# Shaping a minibinder against a winged helix-turn-helix domain

The target was a winged helix-turn-helix domain-containing protein from Bacteroidota, and the sequence used may be only one domain of it.

Target sequence: MHFGAVQFDPEQKQLKINNEIVDLTRTEARLFHIFAGSPNQILPRERLQKEIWEDEGVIVGRSLDMFISKLRKKLEPDPHVNIVVVRSKGYKLEATASCLCQ

Starting minibinder, 86 residues: PGPFDAPAIRRLARELLRRLGVSSRYARELVRRLRERGVSARIVRRVLRHAALVKRIAEEGGLSPEDIVEFLVLNMAELQEEAEAQ

Predicted structure:
């Protein structure tokens, strides 16, 4: 999967950014995989929490922000791919159009 | 809203860390931070009931002991704030 200079390998839980391999934890890979399936779309916090932690997400809801922050930091080498906060709504993976065609 | 129940919270925090496989040496820091955030024993007990979920999250997220303490403080503080808003 390609987004800008980012390639994502869900089986290996790896990003390749500018020819460098970046390992992801299982949670980071699951988050990115969800975002990569809906690029440039707002994903509600509740949906992300449910997808990852099911109905127990309310007890650990603040953990989403922590893992999003960790994932965003790993994406920093490519400024054309970014996870942004959409206040009161959720999160969005923003990517430039050139990455979506390859 | 009652006074901070330090003996109860210390007991619950130590048990939680034990279930998570985290050294008890972090208990003092965890309790101190929970006191700073005004977290009640009821909230700590609530999270303790979900220790298996917390352990799974910590393992899947590759969290260090310090990360686990931060994770617990943030989530317990949020739960406390939600409880007070009711």
């Amino acid at each position: 999967m390609h987004f800008g200079a980012v390639q994502f390998d869900p089986e290996q839980k790896q990003l390749k950014i500018n020819n460098e391999i970046v390992d992801l934890t299982r949670t980071e890979a699951r988050l990115f995989h969800i975002f990569a399936g809906s690029p440039n779309q707002i994903l509600p916090r509740e949906r992300l929490q449910k997808e990852i932690w099911e109905d127990e997400g309310v007890i650990v809801g603040r953990s989403l922000d922590m893992f999003i922050s960790k994932l965003r930091k790993k994406l920093e080498p490519d400024p054309h791919v970014n996870i942004v906060v959409v206040r009161s709504k959720g999160y969005k993976l923003e990517a430039t159009a050139s990455c979506l065609c390859q | 809203p009652g006074p901070f129940d330090a003996p109860a919270i210390r007991r619950l925090a130590r048990e939680l860390l034990r279930r998570l496989g985290v050294s008890s040496r972090y208990a003092r820091e965890l309790v101190r931070r929970l006191r700073e955030r005004g977290v009640s024993a009821r909230i700590v007990r609530r999270v303790l009931r979900h220790a298996a979920l917390v352990k799974r999250i910590a393992e899947e997220g590759g969290l260090s002991p310090e990360d686990i303490v931060e994770f617990l403080v943030l989530n317990m503080a949020e739960l406390q704030e939600e409880a007070e808003a009711q």

The site was mostly helical. It took in target T25, R26 and T27, along with a stretch from W53 to K70 that included the nonpolar I59, V60, M66 and F67 and the charged E56 and R62. The binder met it with helices 3 and 4 and the loop between them.

All structures and binding outcomes here were computational predictions, and none was measured. Each mutant was built on the best design so far, called the reference, and compared with it.

## Around target E56 and I59

The first mutant carried R46→E and L53→H in helix 3, where R46 had rested against target I59 and L53 against target E56. Predicted binding was essentially unchanged, and the starting design remained the reference. E46 had no lasting contact, while H53 still met target E56, suggesting that neither original side chain was essential.

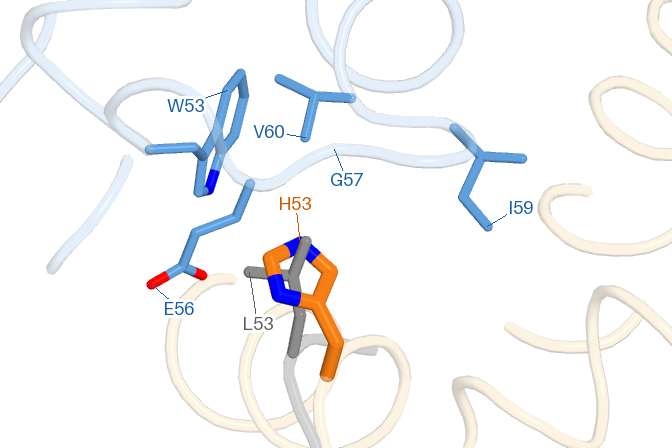
Binder L53→H beside target W53, E56 and I59, with the old side chain gray, the new one orange and target residues blue. These views use one predicted model apiece and draw its polar contacts as dashes; a bond that most other predictions lack is treated as absent in the text.

Next came L53→I with L74→F. Binder L53 had lain against target E56, and L74, in helix 4, had only grazed target R62. The pair was predicted to make little difference and was not kept. I53 preserved its contact and F74 reached target R62 and S63, but binder R46 left target I59 and binder N75 lost its hydrogen bond to the target R62 backbone. Gains and losses may have cancelled.

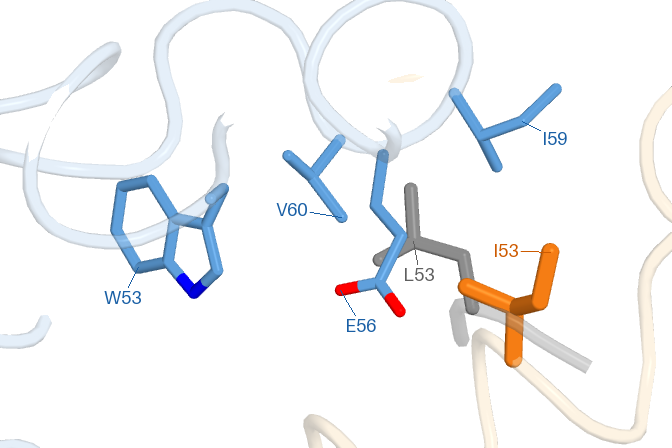
Binder L53→I near target W53, E56, I59 and V60.

R46→F, made alone, replaced the arginine beside target I59 with an aromatic ring. Binding was predicted to stay about level, so the reference stood. The ring scarcely reached that isoleucine, again suggesting that position 46 contributed little.

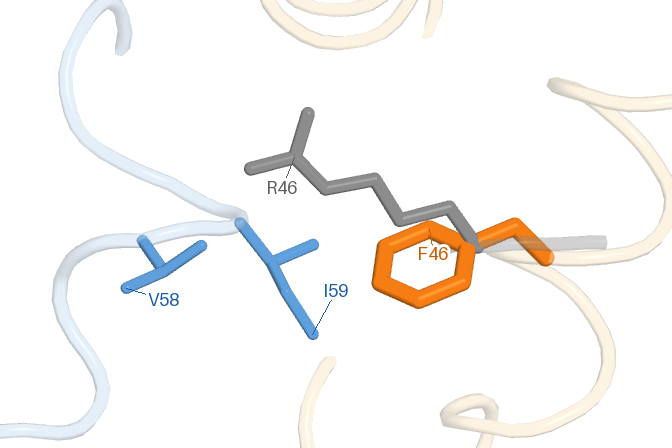
Binder R46→F near target V58 and I59.

## The binder's loop and its flanking acids

L63→Q was paired with L79→F. Binder L63 had sat in the loop against target M66 and F67, while L79 in helix 4 had brushed target V58 and I59. These swaps were predicted to impair binding and were dropped. The mutant could not be placed reliably on the target. A polar amide may have suited the greasy methionine and phenylalanine poorly, though the effect of F79 could not be separated.

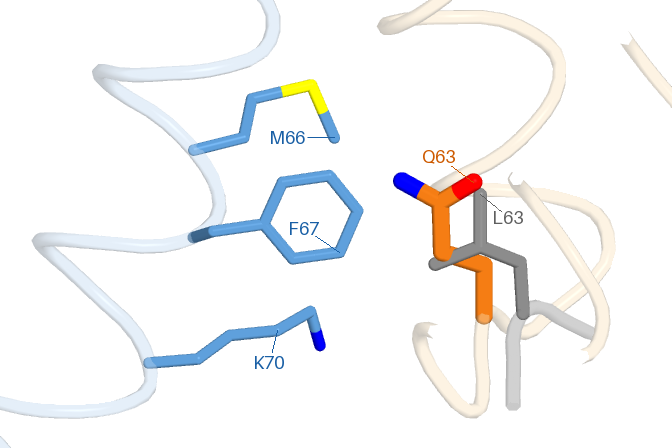
Binder L63→Q near target M66, F67 and K70.

E60→D shortened an acid in helix 3, and D67→E lengthened one in helix 4. Binder E60 had held target R26 through a salt bridge, close packing and a backbone-to-backbone hydrogen bond; D67 had formed a salt bridge with target K70. The mutant was predicted to improve binding and became the reference. D60 gave up the salt bridge but extended its backbone pairing to target T27, while E67 kept the link to target K70. Closer main-chain pairing may have been worth more than an exposed charge pair, although either swap could have supplied the gain.

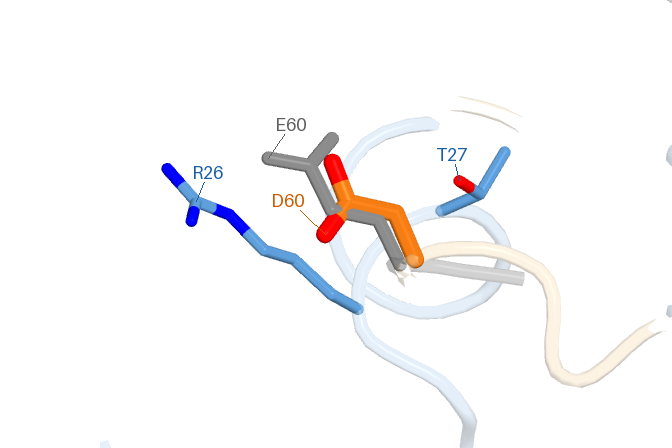
Binder E60→D beside target R26 and T27.

## Helix 4 along target V58 to M66

L79→R put a long, basic side chain where leucine had made only glancing contact with target V58 and I59. The prediction showed no real change in binding, and the swap was left behind. R79 leaned on target I59 and hydrogen-bonded to the backbone of both residues. Such bonds at an exposed edge may merely have replaced bonds to water.

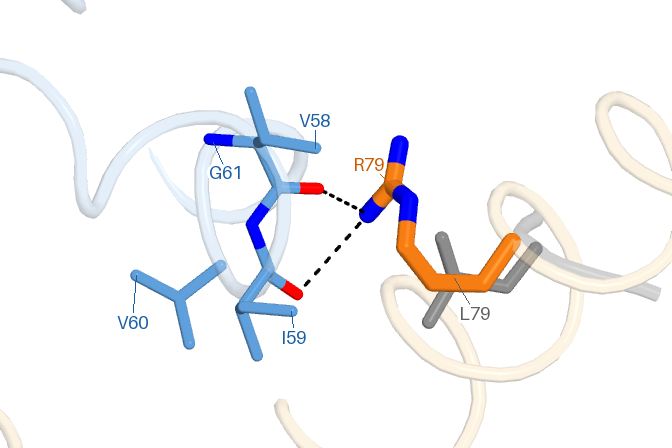
Binder L79→R near target V58, I59, V60 and G61.

N75→S trimmed a residue that had pressed against target V60 and R62 and hydrogen-bonded to the backbone of target G61 and R62. This single swap was predicted to improve binding greatly, giving a new reference. S75 bonded instead to the backbone of target I59 and V60, and to target S63. Binder E67 and L74 gained contact with target M66, and F71 gained a backbone hydrogen bond to target S63. Binder I57 lost touch with target V60, and E78 lost a salt bridge to target R62. The small hydroxyl side chain probably let helix 4 settle more snugly while still satisfying the target's polar groups.

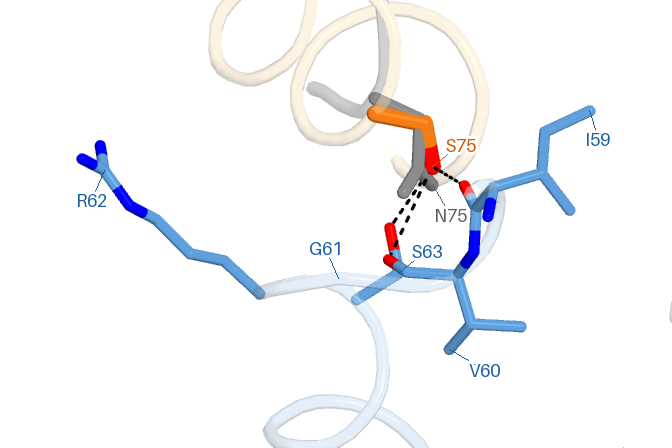
Binder N75→S beside the target stretch from I59 to S63.

The following mutant combined S75→D and E78→Q. S75 had the hydrogen bonds just described, and E78 had lain against target G61 and R62, bonding to the latter's backbone. A large loss of binding was predicted, and neither swap was retained. D75 still bonded to target S63, but its backbone partner shifted to target G61; Q78 touched only that glycine. The F71 hydrogen bond and the L74 contact with target M66 disappeared. A carboxylate near backbone carbonyls may have unseated the helix, and removing the acid beside target R62 may have added to the cost.

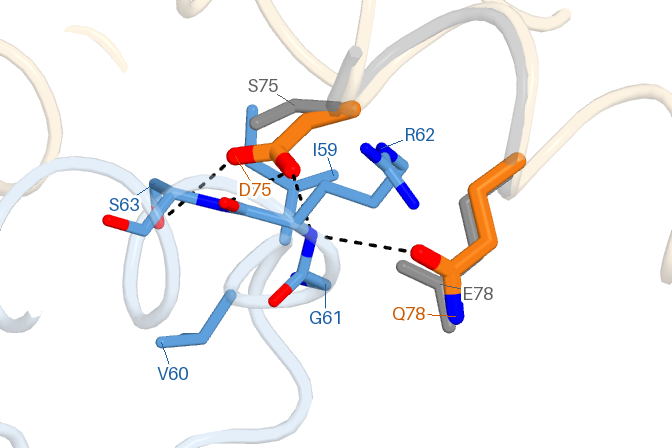
Binder S75→D and E78→Q near target I59, V60, G61, R62 and S63.

E70→P and L79→Q both fell in helix 4, where E70 had touched target M66 and L79 had skimmed target V58. Together they were predicted to impair binding, so the reference held. P70 kept its contact and Q79 bonded to the target I59 backbone, but binder S75 lost its bonds to target I59 and S63, and F71 lost its bond to target S63. Proline lacks the amide hydrogen that a helix needs, making distortion a plausible cause.

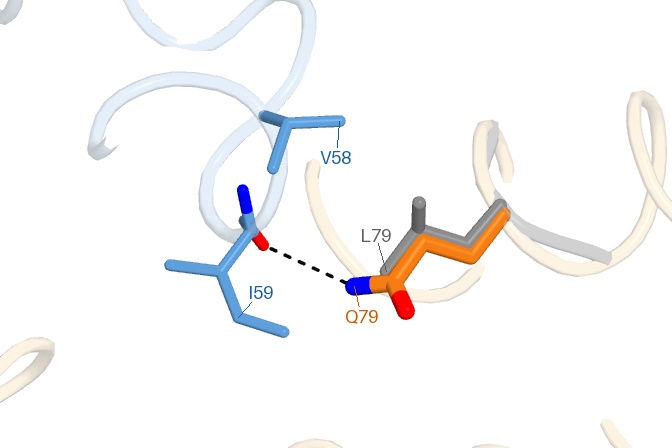
Binder L79→Q near target V58 and I59.

## Helix 3 from target W53 to R26

I57→F came with L74→T. Binder I57 had nestled against target W53 and F67, and L74 against target M66. The pair was predicted to impair binding severely and was discarded. No dependable bound arrangement emerged, so contacts offered no explanation. The ring may have crowded the target's aromatics, or threonine may have covered the methionine poorly.

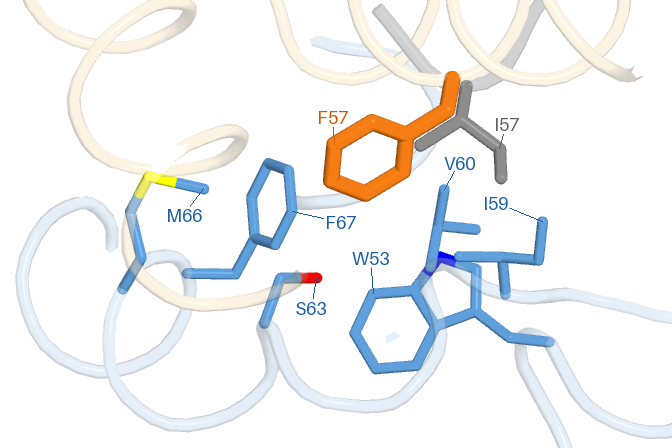
Binder I57→F among target W53, I59, V60, M66 and F67.

Another mutant joined L53→A to E82→R. In the reference, L53 had touched target E56 and I59, while E82 had no persistent partner. Predicted binding improved, and both swaps were carried forward. A53 still met target E56, binder I57 regained target V60, and R82 remained without a steady contact. Less bulk at 53 may have let helix 3 approach more closely, but an indirect effect of the charge reversal could not be excluded.

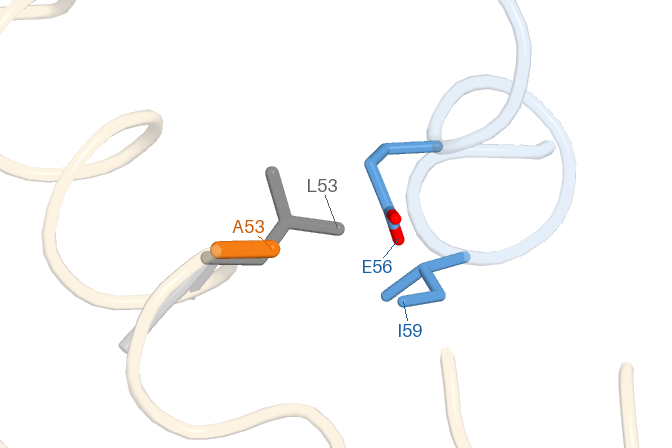
Binder L53→A beside target E56 and I59.

D60→E and S75→N restored two starting residues. D60 had paired with the backbone of target R26 and T27, and S75 had bonded to target I59, V60 and S63. This was predicted to weaken binding sharply, and the reference was kept. E60 retained the same contacts, whereas N75 traded the backbone of target I59 for that of V58. Helix 3 shifted too, with A53 leaving target E56 and I57 moving from target V60 to I59. Given the earlier single swap at 75, the bulkier asparagine was the likelier cause.

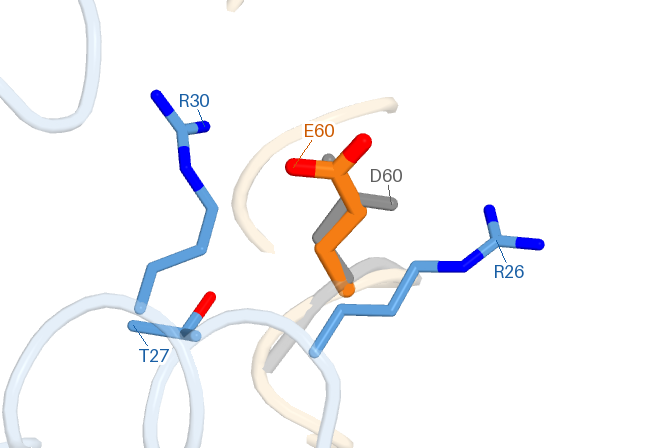
Binder D60→E near target R26, T27 and R30.

## The turn facing target T27 and F67

G61→N was combined with E70→R. Binder G61, at the end of helix 3, had lightly touched target T25, T27, F67 and K70; E70 had rested on target M66. The swaps were predicted to impair binding heavily and were not adopted. N61 hydrogen-bonded to both target threonines and met target F67, and R70 stayed on target M66. However, binder D60 lost its backbone pairing with target R26 and T27, and I57 lost target V60. The added side chain may have wedged the main chains apart.

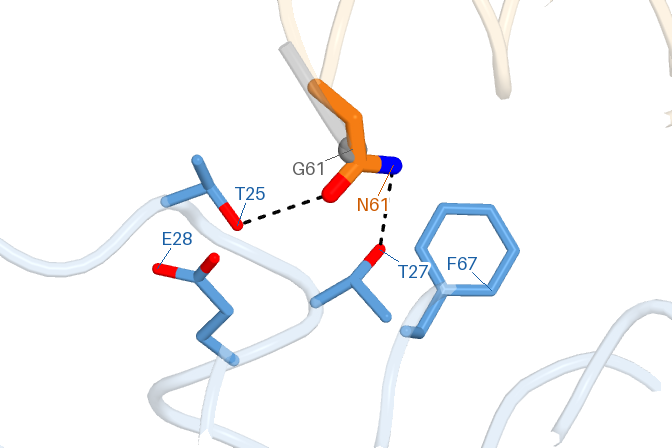
Binder G61→N near target T25, T27, E28 and F67.

G61→H and L63→M altered the same glycine and the loop leucine, which had lain against target F67 and K70. Predicted binding fell steeply, leaving the reference in place. The complex could not be modelled with confidence. As with asparagine, a lack of room at 61 was a reasonable guess, though methionine may have contributed.

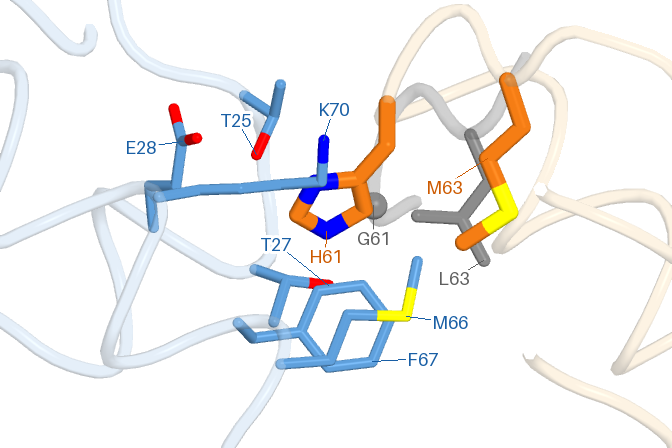
Binder G61→H and L63→M near target T25, T27, M66, F67 and K70.

A53→S and L63→N introduced polar groups where alanine had met target E56 and leucine had met target F67 and K70. The mutant was predicted to impair binding and was set aside. S53 gained a hydrogen bond to target E56, but N63 touched only target F67, and binder L74 lost target M66. The new bond apparently did not repay the loss of nonpolar cover.

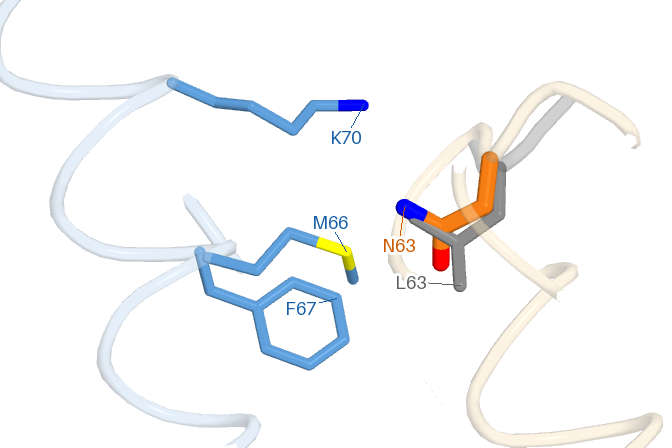
Binder L63→N near target M66, F67 and K70.

## The middle of helix 4

F71→M replaced a ring that had spanned target V60, S63, M66 and F67, at a position with a backbone hydrogen bond to target S63. On its own, it was predicted to impair binding greatly and was rejected. M71 reached only target V60 and S63. Binder S75 also lost its bond to target S63, and E81 its salt bridge with target R62. A slim, flexible chain seemed unable to fill the space or brace the neighbouring contacts as the ring had.

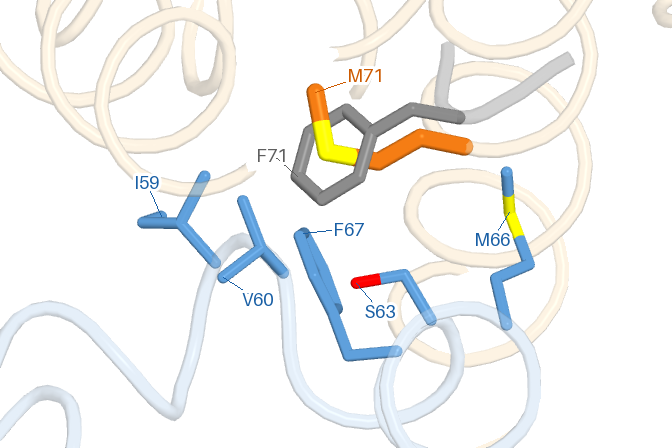
Binder F71→M among target V60, S63, M66 and F67.

## The assembled interface

The best design carried L53→A, E60→D, D67→E, N75→S and E82→R. It had a confidently modelled interface and was predicted to bind far better than the start.

Final sequence: PGPFDAPAIRRLARELLRRLGVSSRYARELVRRLRERGVSARIVRRVLRHAAAVKRIAEDGGLSPEEIVEFLVLSMAELQERAEAQ

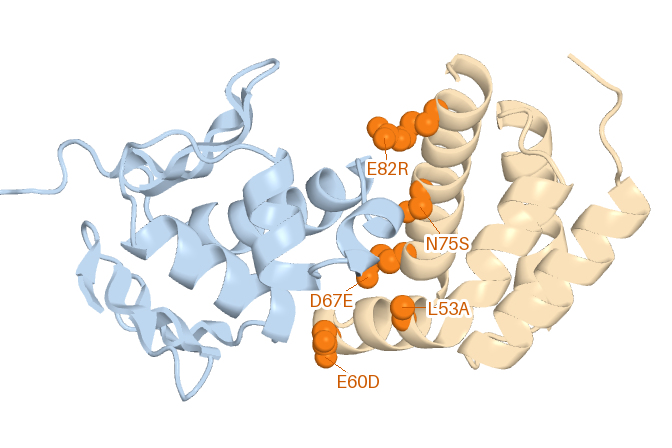
The whole final complex, with the target pale blue, the binder pale orange and side chains that differ from the start shown as orange spheres.

## What this target wants

The predictions favored a nonpolar core, with binder F71 across target V60, M66 and F67, flanked by I57, L63 and L74. Beside it, they favored a small hydrogen-bonding serine at 75. Single swaps supported positions 71 and 75 directly, while the other core positions were tested only in pairs.

At the rim, the favored design had alanine at 53, and D60 next to glycine at 61 for backbone pairing with target R26 and T27. Its acids faced the target's bases, with E67 at target K70 and E78 and E81 at target R62. Positions 46 and 79 appeared to offer little.

The predictions argued against methionine at 71 and asparagine at 75 and, less directly, against aspartate at 75, bulk at 57 or 61, polar residues at 63 or 74, and proline within helix 4. New hydrogen bonds did not ensure better predicted binding, especially when the core packing or backbone pairing gave way.